# Designing a minibinder for a DUF4230 protein

The target is a DUF4230 domain-containing protein from Actinomycetes.

Target sequence: MVGARLTWSWLDPLGERIVDRSGPVLLRSMQDLSRFEAATGDFQVVVDLEKDAAFLPDAIKGSRTLFIGAGRVDAYVDFSGLPKGAVTVSPDRSAVTVRLPHAELEKANLDNKRSYVFAQQRGLFDRISDLLSSSPRDQQELYLLAERKISEAAAASDLRDRADKNTRAMLEGMLKSLGFTTVVIDHAAKP

Starting binder: EKKIEETVNLGGKKYKFYATYDGKLKVSKDFPKALAKLSNSDDPQIRKIAKMLLKLIEDDDDDDDDDDGEVPVKNPSNFMFLLKLLLQILLQ

Modelled complex:
């Protein structure tokens, strides 16, 4: 180990050091355990966003940004709100019938490490605008658009159907282990 | 949705369940005692379900507020399913 650097905390002394002792990390594992997350989808979208000045001639274009959004959507079935009559047991306790709600989708979460601006084309008007301000609003807008597109794609996919299938299989195994020989699991009609 | 409470009649005694804003579920401290009695039932199905429900109720060792009278539940979705199943068997 010859020629070692000055320190591992290294030349960060040139920047500000912020001592942050924020509140305790709240473990949310109980909320995660309240649901069976039966399927997950990994999505990628290309967002192509163009911004033009509304009152200028078409020859003076604004910016155009290609943004790669990557994120995950989980699907789950929630048993906690089952209506009355959703679970019925035969008089001899050999059969059980369960009516489940359909799976729901969690909100899409972008992966910051896999989401980035791929290409940006800037017009003359944007270069003038950069001199006046730079706004983190544009980056937030791209993330929100990507999240919405990923959520829409998850809703159009078979992700919820996969979650329904996986939930039925898990529940059937559990109910058979409790001694039921006939297990019927159906889903309610979609709203 | 702010708070939802349910009342369950088990063995002639009423027990309260609460759901909060973030989807947590708590039960009265008396409920695990009732489940413990059911876990010694002669009926194998009732015993198994009662034992599964007891495993989903968190350990009572960290009662900082010892007069709260409520115990959190680890897996509310599975807990409510198993509870509904148990009640169906008991009402038959």
């Amino acid at each position: 180990m010859v020629g070692a650097r000055l320190t591992w905390s290294w030349l960060d002394p040139l920047g500000e050091r912020i001592v942050d002792r924020s509140g305790p990390v709240l473990l949310r594992s109980m909320q995660d355990l309240s649901r069976f997350e039966a399927a997950t989808g990994d999505f990628q979208v290309v967002v192509d966003l163009e911004k033009d000045a509304a009152f200028l001639p078409d020859a003076i274009k604004g910016s155009r940004t290609l943004f790669i959004g990557a994120g995950r959507v989980d699907a789950y079935v929630d048993f906690s709100g089952l209506p009355k009559g959703a679970v019925t047991v035969s008089p001899d306790r050999s059969a059980v019938t369960v009516r489940l709600p359909h799976a729901e989708l969690e909100k899409a979460n972008l992966d910051n490490k896999r989401s980035y601006v791929f290409a940006q084309q800037r017009g003359l008007f944007d270069r003038i605008s950069d001199l006046l301000s730079s706004s983190p609003r544009d980056q937030q807008e791209l993330y929100l658009l990507a999240e919405r597109k990923i959520s829409e794609a998850a809703a159009a996919s078979d992700l919820r159907d996969r979650a329904d299938k996986n939930t039925r299989a898990m529940l059937e195994g559990m109910l058979k282990s409790l001694g039921f020989t006939t297990v019927v699991i159906d889903h309610a009609a979609k709203p | 949705e702010k708070k939802i409470e349910e009342t369950v009649n088990l063995g002639g005694k009423k027990y309260k369940f609460y759901a909060t804003y973030d989807g947590k579920l708590k039960v009265s401290k008396d409920f695990p005692k009732a489940l413990a009695k059911l876990s010694n039932s002669d009926d194998p199905q009732i015993r198994k379900i009662a034992k599964m429900l007891l495993k989903l109720i968190e350990d009572d060792d960290d009662d900082d507020d010892d007069d709260d009278g409520e115990v959190p539940v680890k897996n509310p979705s599975n807990f409510m399913f198993l509870l509904k199943l148990l009640l169906q068997i008991l009402l038959q």

All structures are models, and their effects on binding are predicted rather than measured.

## Binder helices 2 and 3

What happens with E58R in a binder loop and N78Q/F81R in helix 3?

Result: The candidate ranks far lower than the starting design and has no reliable pose. Binder F81 nestles among target F79, L82, V87, V98, L171, M174 and L175, whereas N78 only grazes target F79 and E58 has no steady partner. Burying charged arginine in that hydrophobic pocket is the likeliest problem, though the swaps are not separated.

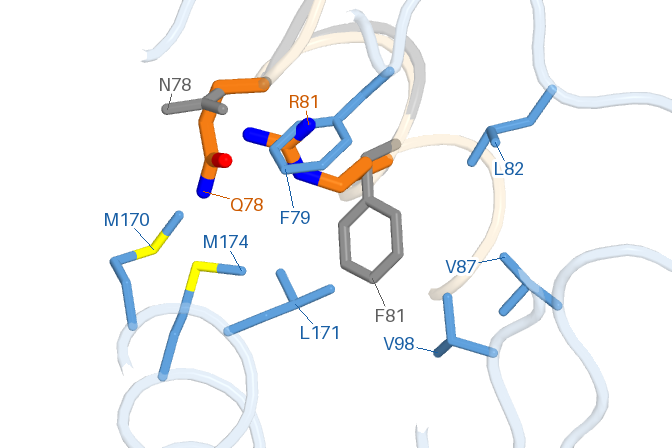
F81R and N78Q are overlaid on the earlier pose near target F79, L82 and M174, with old side chains gray, new ones orange and target residues blue. Dashes in these pictures mark polar contacts in a single prediction; the description keeps to bonds found in a majority of the models.

How does L85E, further along helix 3, fare?

Result: Predicted binding is greatly reduced, and the placement becomes uncertain. Binder L85 lies against target V87 and F180, nonpolar neighbors that probably cannot compensate a carboxylate for lost water.

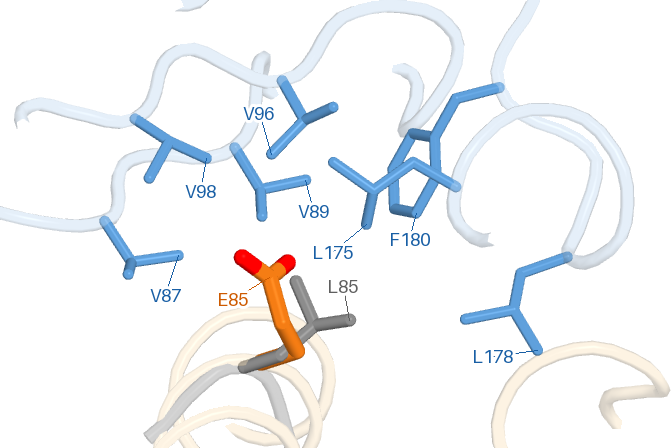
L85E is overlaid on the earlier pose near target V87 and F180.

What does Q45N do in helix 2?

Result: It ranks far lower, without a dependable pose. Binder Q45 hydrogen-bonds to the backbone of target R93 and rests against R93 and F180. Asparagine keeps the amide but is one carbon shorter, so it may fail to reach.

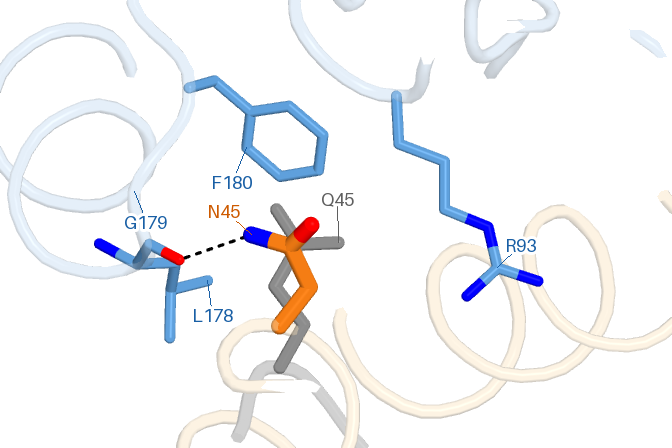
Q45N is shown with target R93, L178 and F180.

What follows from P76V/S77K/L85Y, all in helix 3?

Result: Predicted binding is sharply reduced, leaving no trustworthy arrangement. In the parent sequence, P76 brushes target S80, S77 hydrogen-bonds to the backbone of target F79, and L85 meets target V87 and F180. Tyrosine may be too large or polar there, but any of the swaps could contribute.

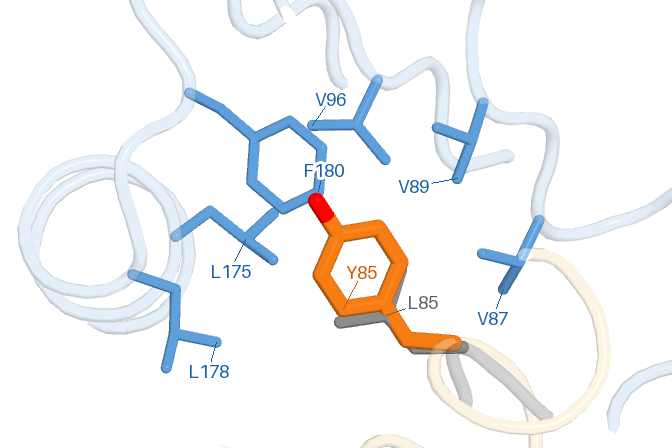
L85Y is overlaid on the earlier pose near target V87, L175 and F180.

What is the effect of F81W alone?

Result: This candidate ranks far lower, with no convincing placement. Tryptophan is aromatic like phenylalanine, but its larger ring and polar NH may not suit the pocket lined by target F79, V98 and L171. The starting design remains the parent sequence.

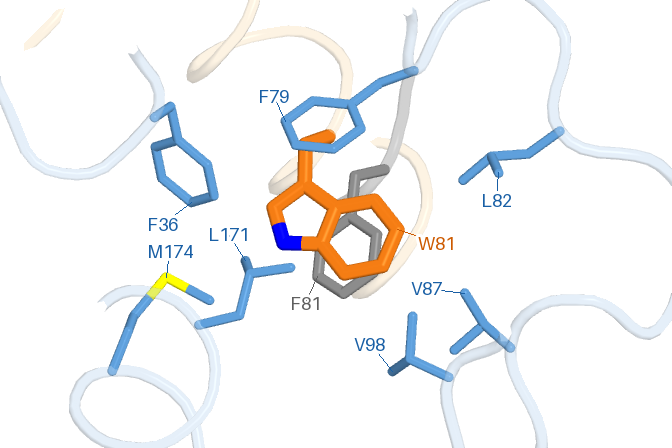
F81W is shown among target F79, V98, L171 and M174.

## The helix ends, loops and first strand

How does the binder respond to D63P/D68P in a loop and S77P near the start of helix 3?

Result: Predicted binding is greatly improved, and this becomes the parent sequence. S77's hydrogen bond gives way to P77 packing against target S34, R35, F36 and F79. Positions 63 and 68 have no steady target contact before or after.

The pose shifts, bringing binder I4 to target S29 and binder E6 and A19 to target M30. Binder M52, M80 and F81 lose touch with target M174, S80 and V87, respectively. Proline suits a helix's first turn and may also stiffen the acidic loop, but no swap can take sole credit.

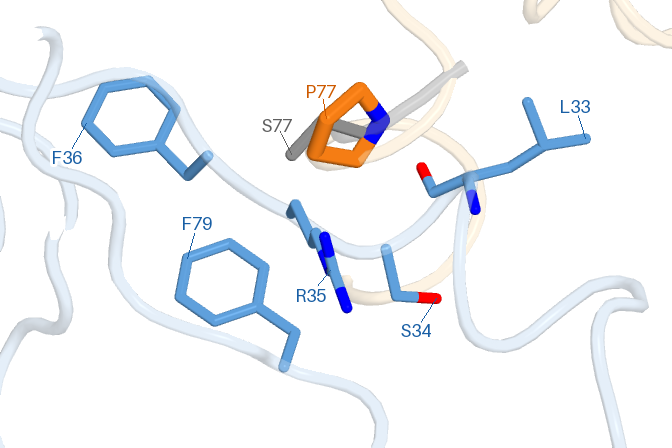
S77P is shown near target S34, R35, F36 and F79, with the old binder overlaid on the new pose.

What does Q45Y do in helix 2 of this parent sequence?

Result: It ranks lower and is dropped. Tyrosine keeps glutamine's hydrogen bond to the target R93 backbone, adds another to that of G179, and extends its packing to L178 and G179. Binder L25 loses target M30 while F81 regains target V87. These contacts do not explain the decline.

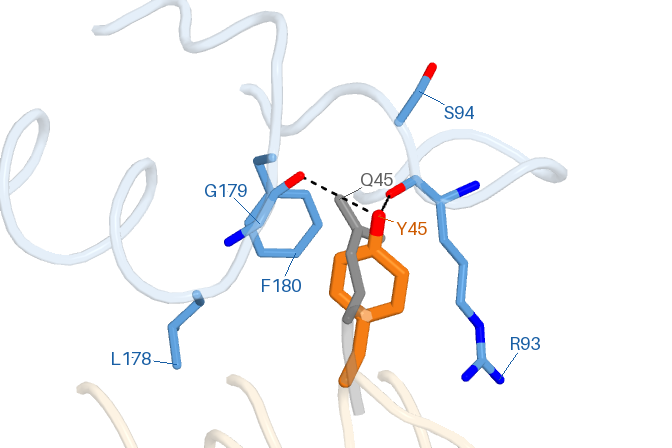
Q45Y is shown with target R93, L178, G179 and F180.

What about E5F in the binder's first strand?

Result: Predicted binding is improved, and the swap is carried forward. E5 has no steady partner, whereas F5 lies against target L33, plausibly shielding that hydrophobic side chain from water. Binder Q45 gains a hydrogen bond to the target L178 backbone and F81 recovers target V87, although binder I4, E6 and L25 lose contacts at target S29 and M30.

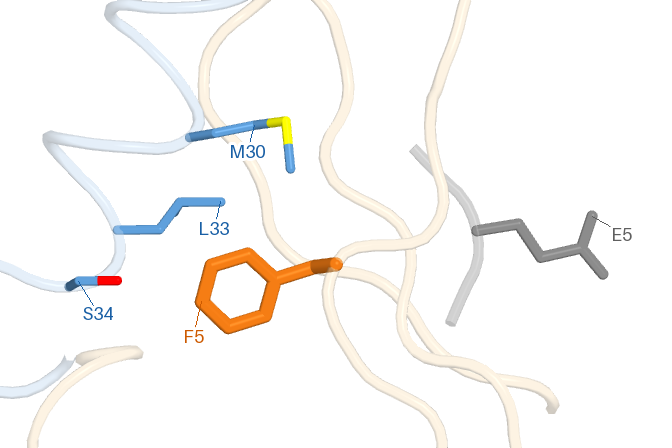
E5F is shown near target M30, L33 and S34, with the old binder overlaid on the new pose.

How does Q45Y behave with F5 in place?

Result: The candidate ranks lower than the parent sequence. Tyrosine trades glutamine's hydrogen bond to the target L178 backbone for one to G179, keeping the bond to R93. That trade cannot explain the earlier decline, so the rigid ring may simply fit less well than a flexible amide.

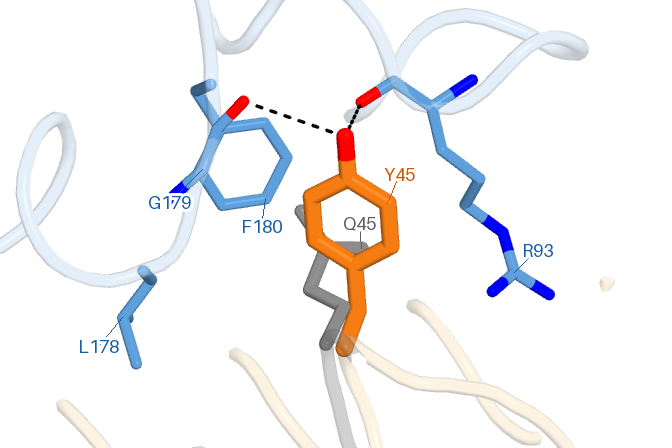
Q45Y is shown beside target R93, L178 and G179.

What comes of Q45Y/E58K/P77A, spanning both helices and a loop?

Result: Predicted binding is reduced. Y45 makes the same trade, and position 58 still has no steady partner. A77, smaller than proline, keeps target S34, F36 and F79 but loses L33 and R35. Binder Q88 also loses its hydrogen bond to the target V87 backbone. Since Q45Y is unfavorable alone, the cost of P77A is unclear.

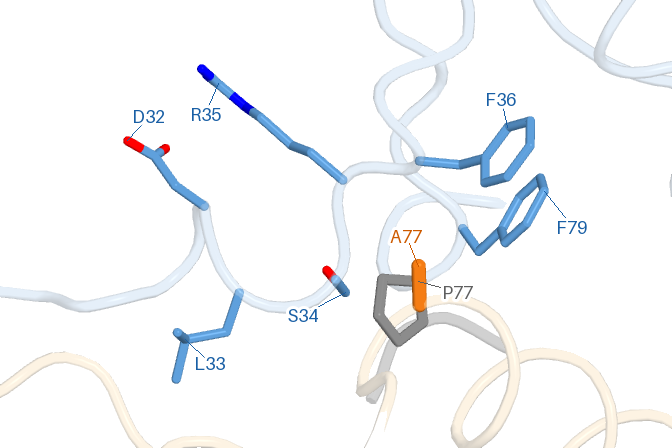
P77A is shown with target L33, S34, R35, F36 and F79.

## Around target R93 and L33

What happens with K2E in the first strand, N75A in a loop and I89L in helix 3?

Result: Predicted binding is essentially unchanged, and the parent sequence stays. Positions 2 and 75 have no steady target contact either way. L89 keeps isoleucine's packing against target R93, adds target V89 and hydrogen-bonds through its own backbone to R93, with no net benefit in this combination.

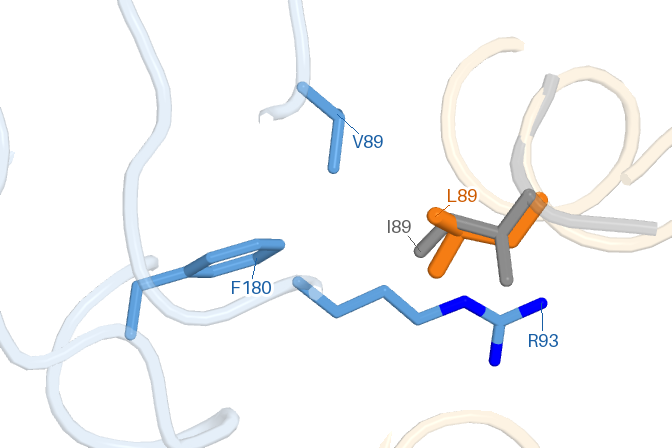
I89L is shown with target V89, R93 and F180.

How do the helical swaps Q45Y/P77A/I89L fare together?

Result: They rank lower. Y45 again bonds to target G179 instead of L178, A77 loses target L33, and L89 reaches target V89. Binder L85 loses target F180, and Q88 its bond to target V87. Q45Y could account for the decline, but the contributions are not isolated.

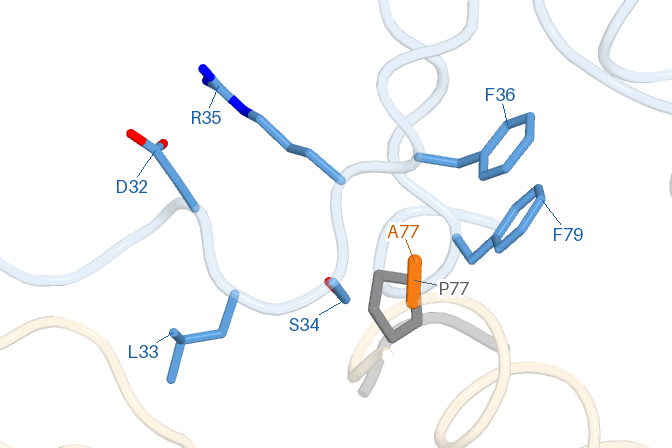
P77A is shown near target L33, R35 and F36.

What does N75A, just before helix 3, do alone?

Result: Predicted binding is greatly reduced. N75 has no steady target contact, and A75 only skims target L33, yet the pose shifts. Binder M80 takes over from P76 and P77 at target L33, and binder D43 loses its salt bridge to target R93. Asparagine may help shape the helix's start, but any such role depends on context, since K2E/N75A/I89L is tolerated.

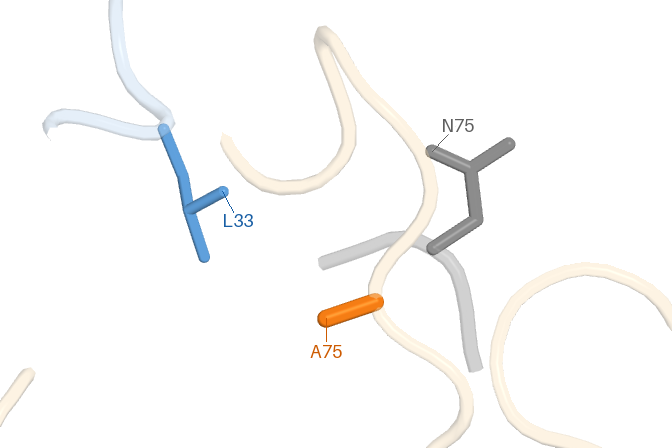
N75A is shown beside target L33, with the old binder overlaid on the new pose.

What is the effect of K2E/E6D in the first strand, combined with Q45Y?

Result: This candidate ranks lower. Neither strand position has a steady target contact before or after, while Y45 again exchanges the hydrogen bond to target L178 for one to G179. The outcome resembles Q45Y alone.

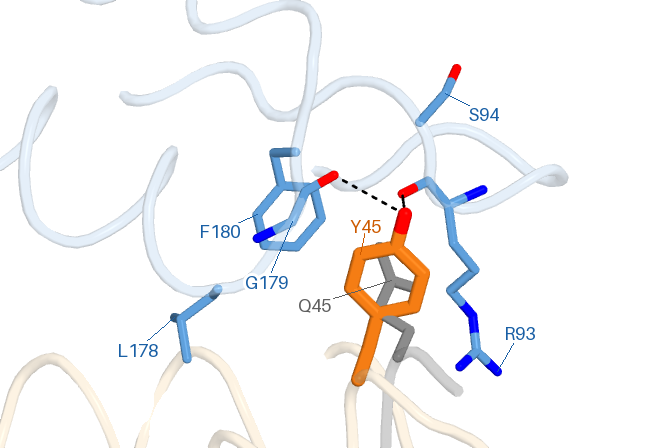
Q45Y is shown near target R93, G179 and F180.

What does D43W do in the loop before helix 2?

Result: It ranks about the same and is not kept. D43's salt bridge to target R93 gives way to tryptophan packing against target V89 and R93. Binder D42 takes over the salt bridge, which may explain the tolerance.

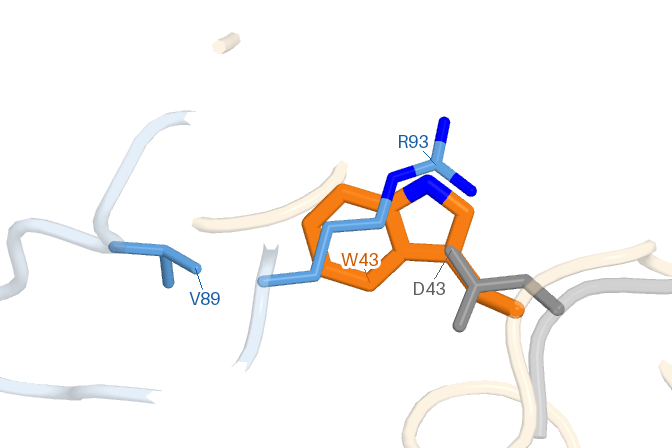
D43W is shown near target V89 and R93, with the old binder overlaid on the new pose.

## The whole interface

The best design carries E5F/D63P/D68P/S77P. It ranks far higher than the start and has a confidently predicted interface.

Final binder: EKKIFETVNLGGKKYKFYATYDGKLKVSKDFPKALAKLSNSDDPQIRKIAKMLLKLIEDDDDPDDDDPGEVPVKNPPNFMFLLKLLLQILLQ

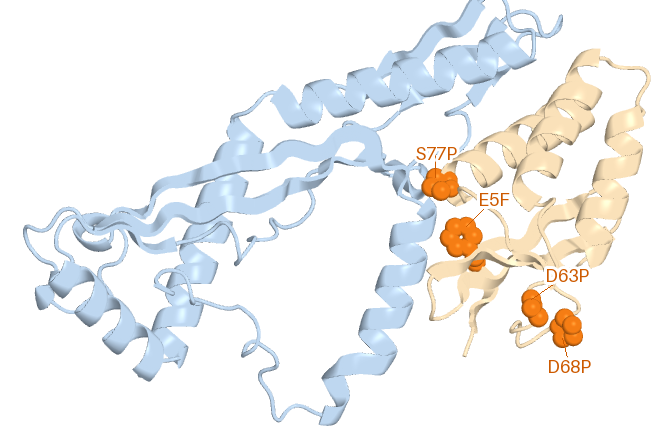
The final complex shows the target in pale blue, the binder in pale orange and the changed side chains as orange spheres.

The predictions favor a hydrophobic center: binder F81 among target L82, V87, V98 and L171, and binder L85 against target F180. Binder I49, M52 and L82 line target M174 and L178. Avoid extra bulk at 81 and charge at either 81 or 85.

Near target R93, the models prefer glutamine at binder 45 over shorter asparagine or bulkier tyrosine. Binder 43 tolerates aspartate or tryptophan, the latter with D42 supplying the salt bridge.

Around target L33 to F36, the predictions favor binder F5 and P77, the latter introduced alongside loop prolines 63 and 68. Keep binder N75 too, since replacing it alone is costly despite its lack of steady target contact.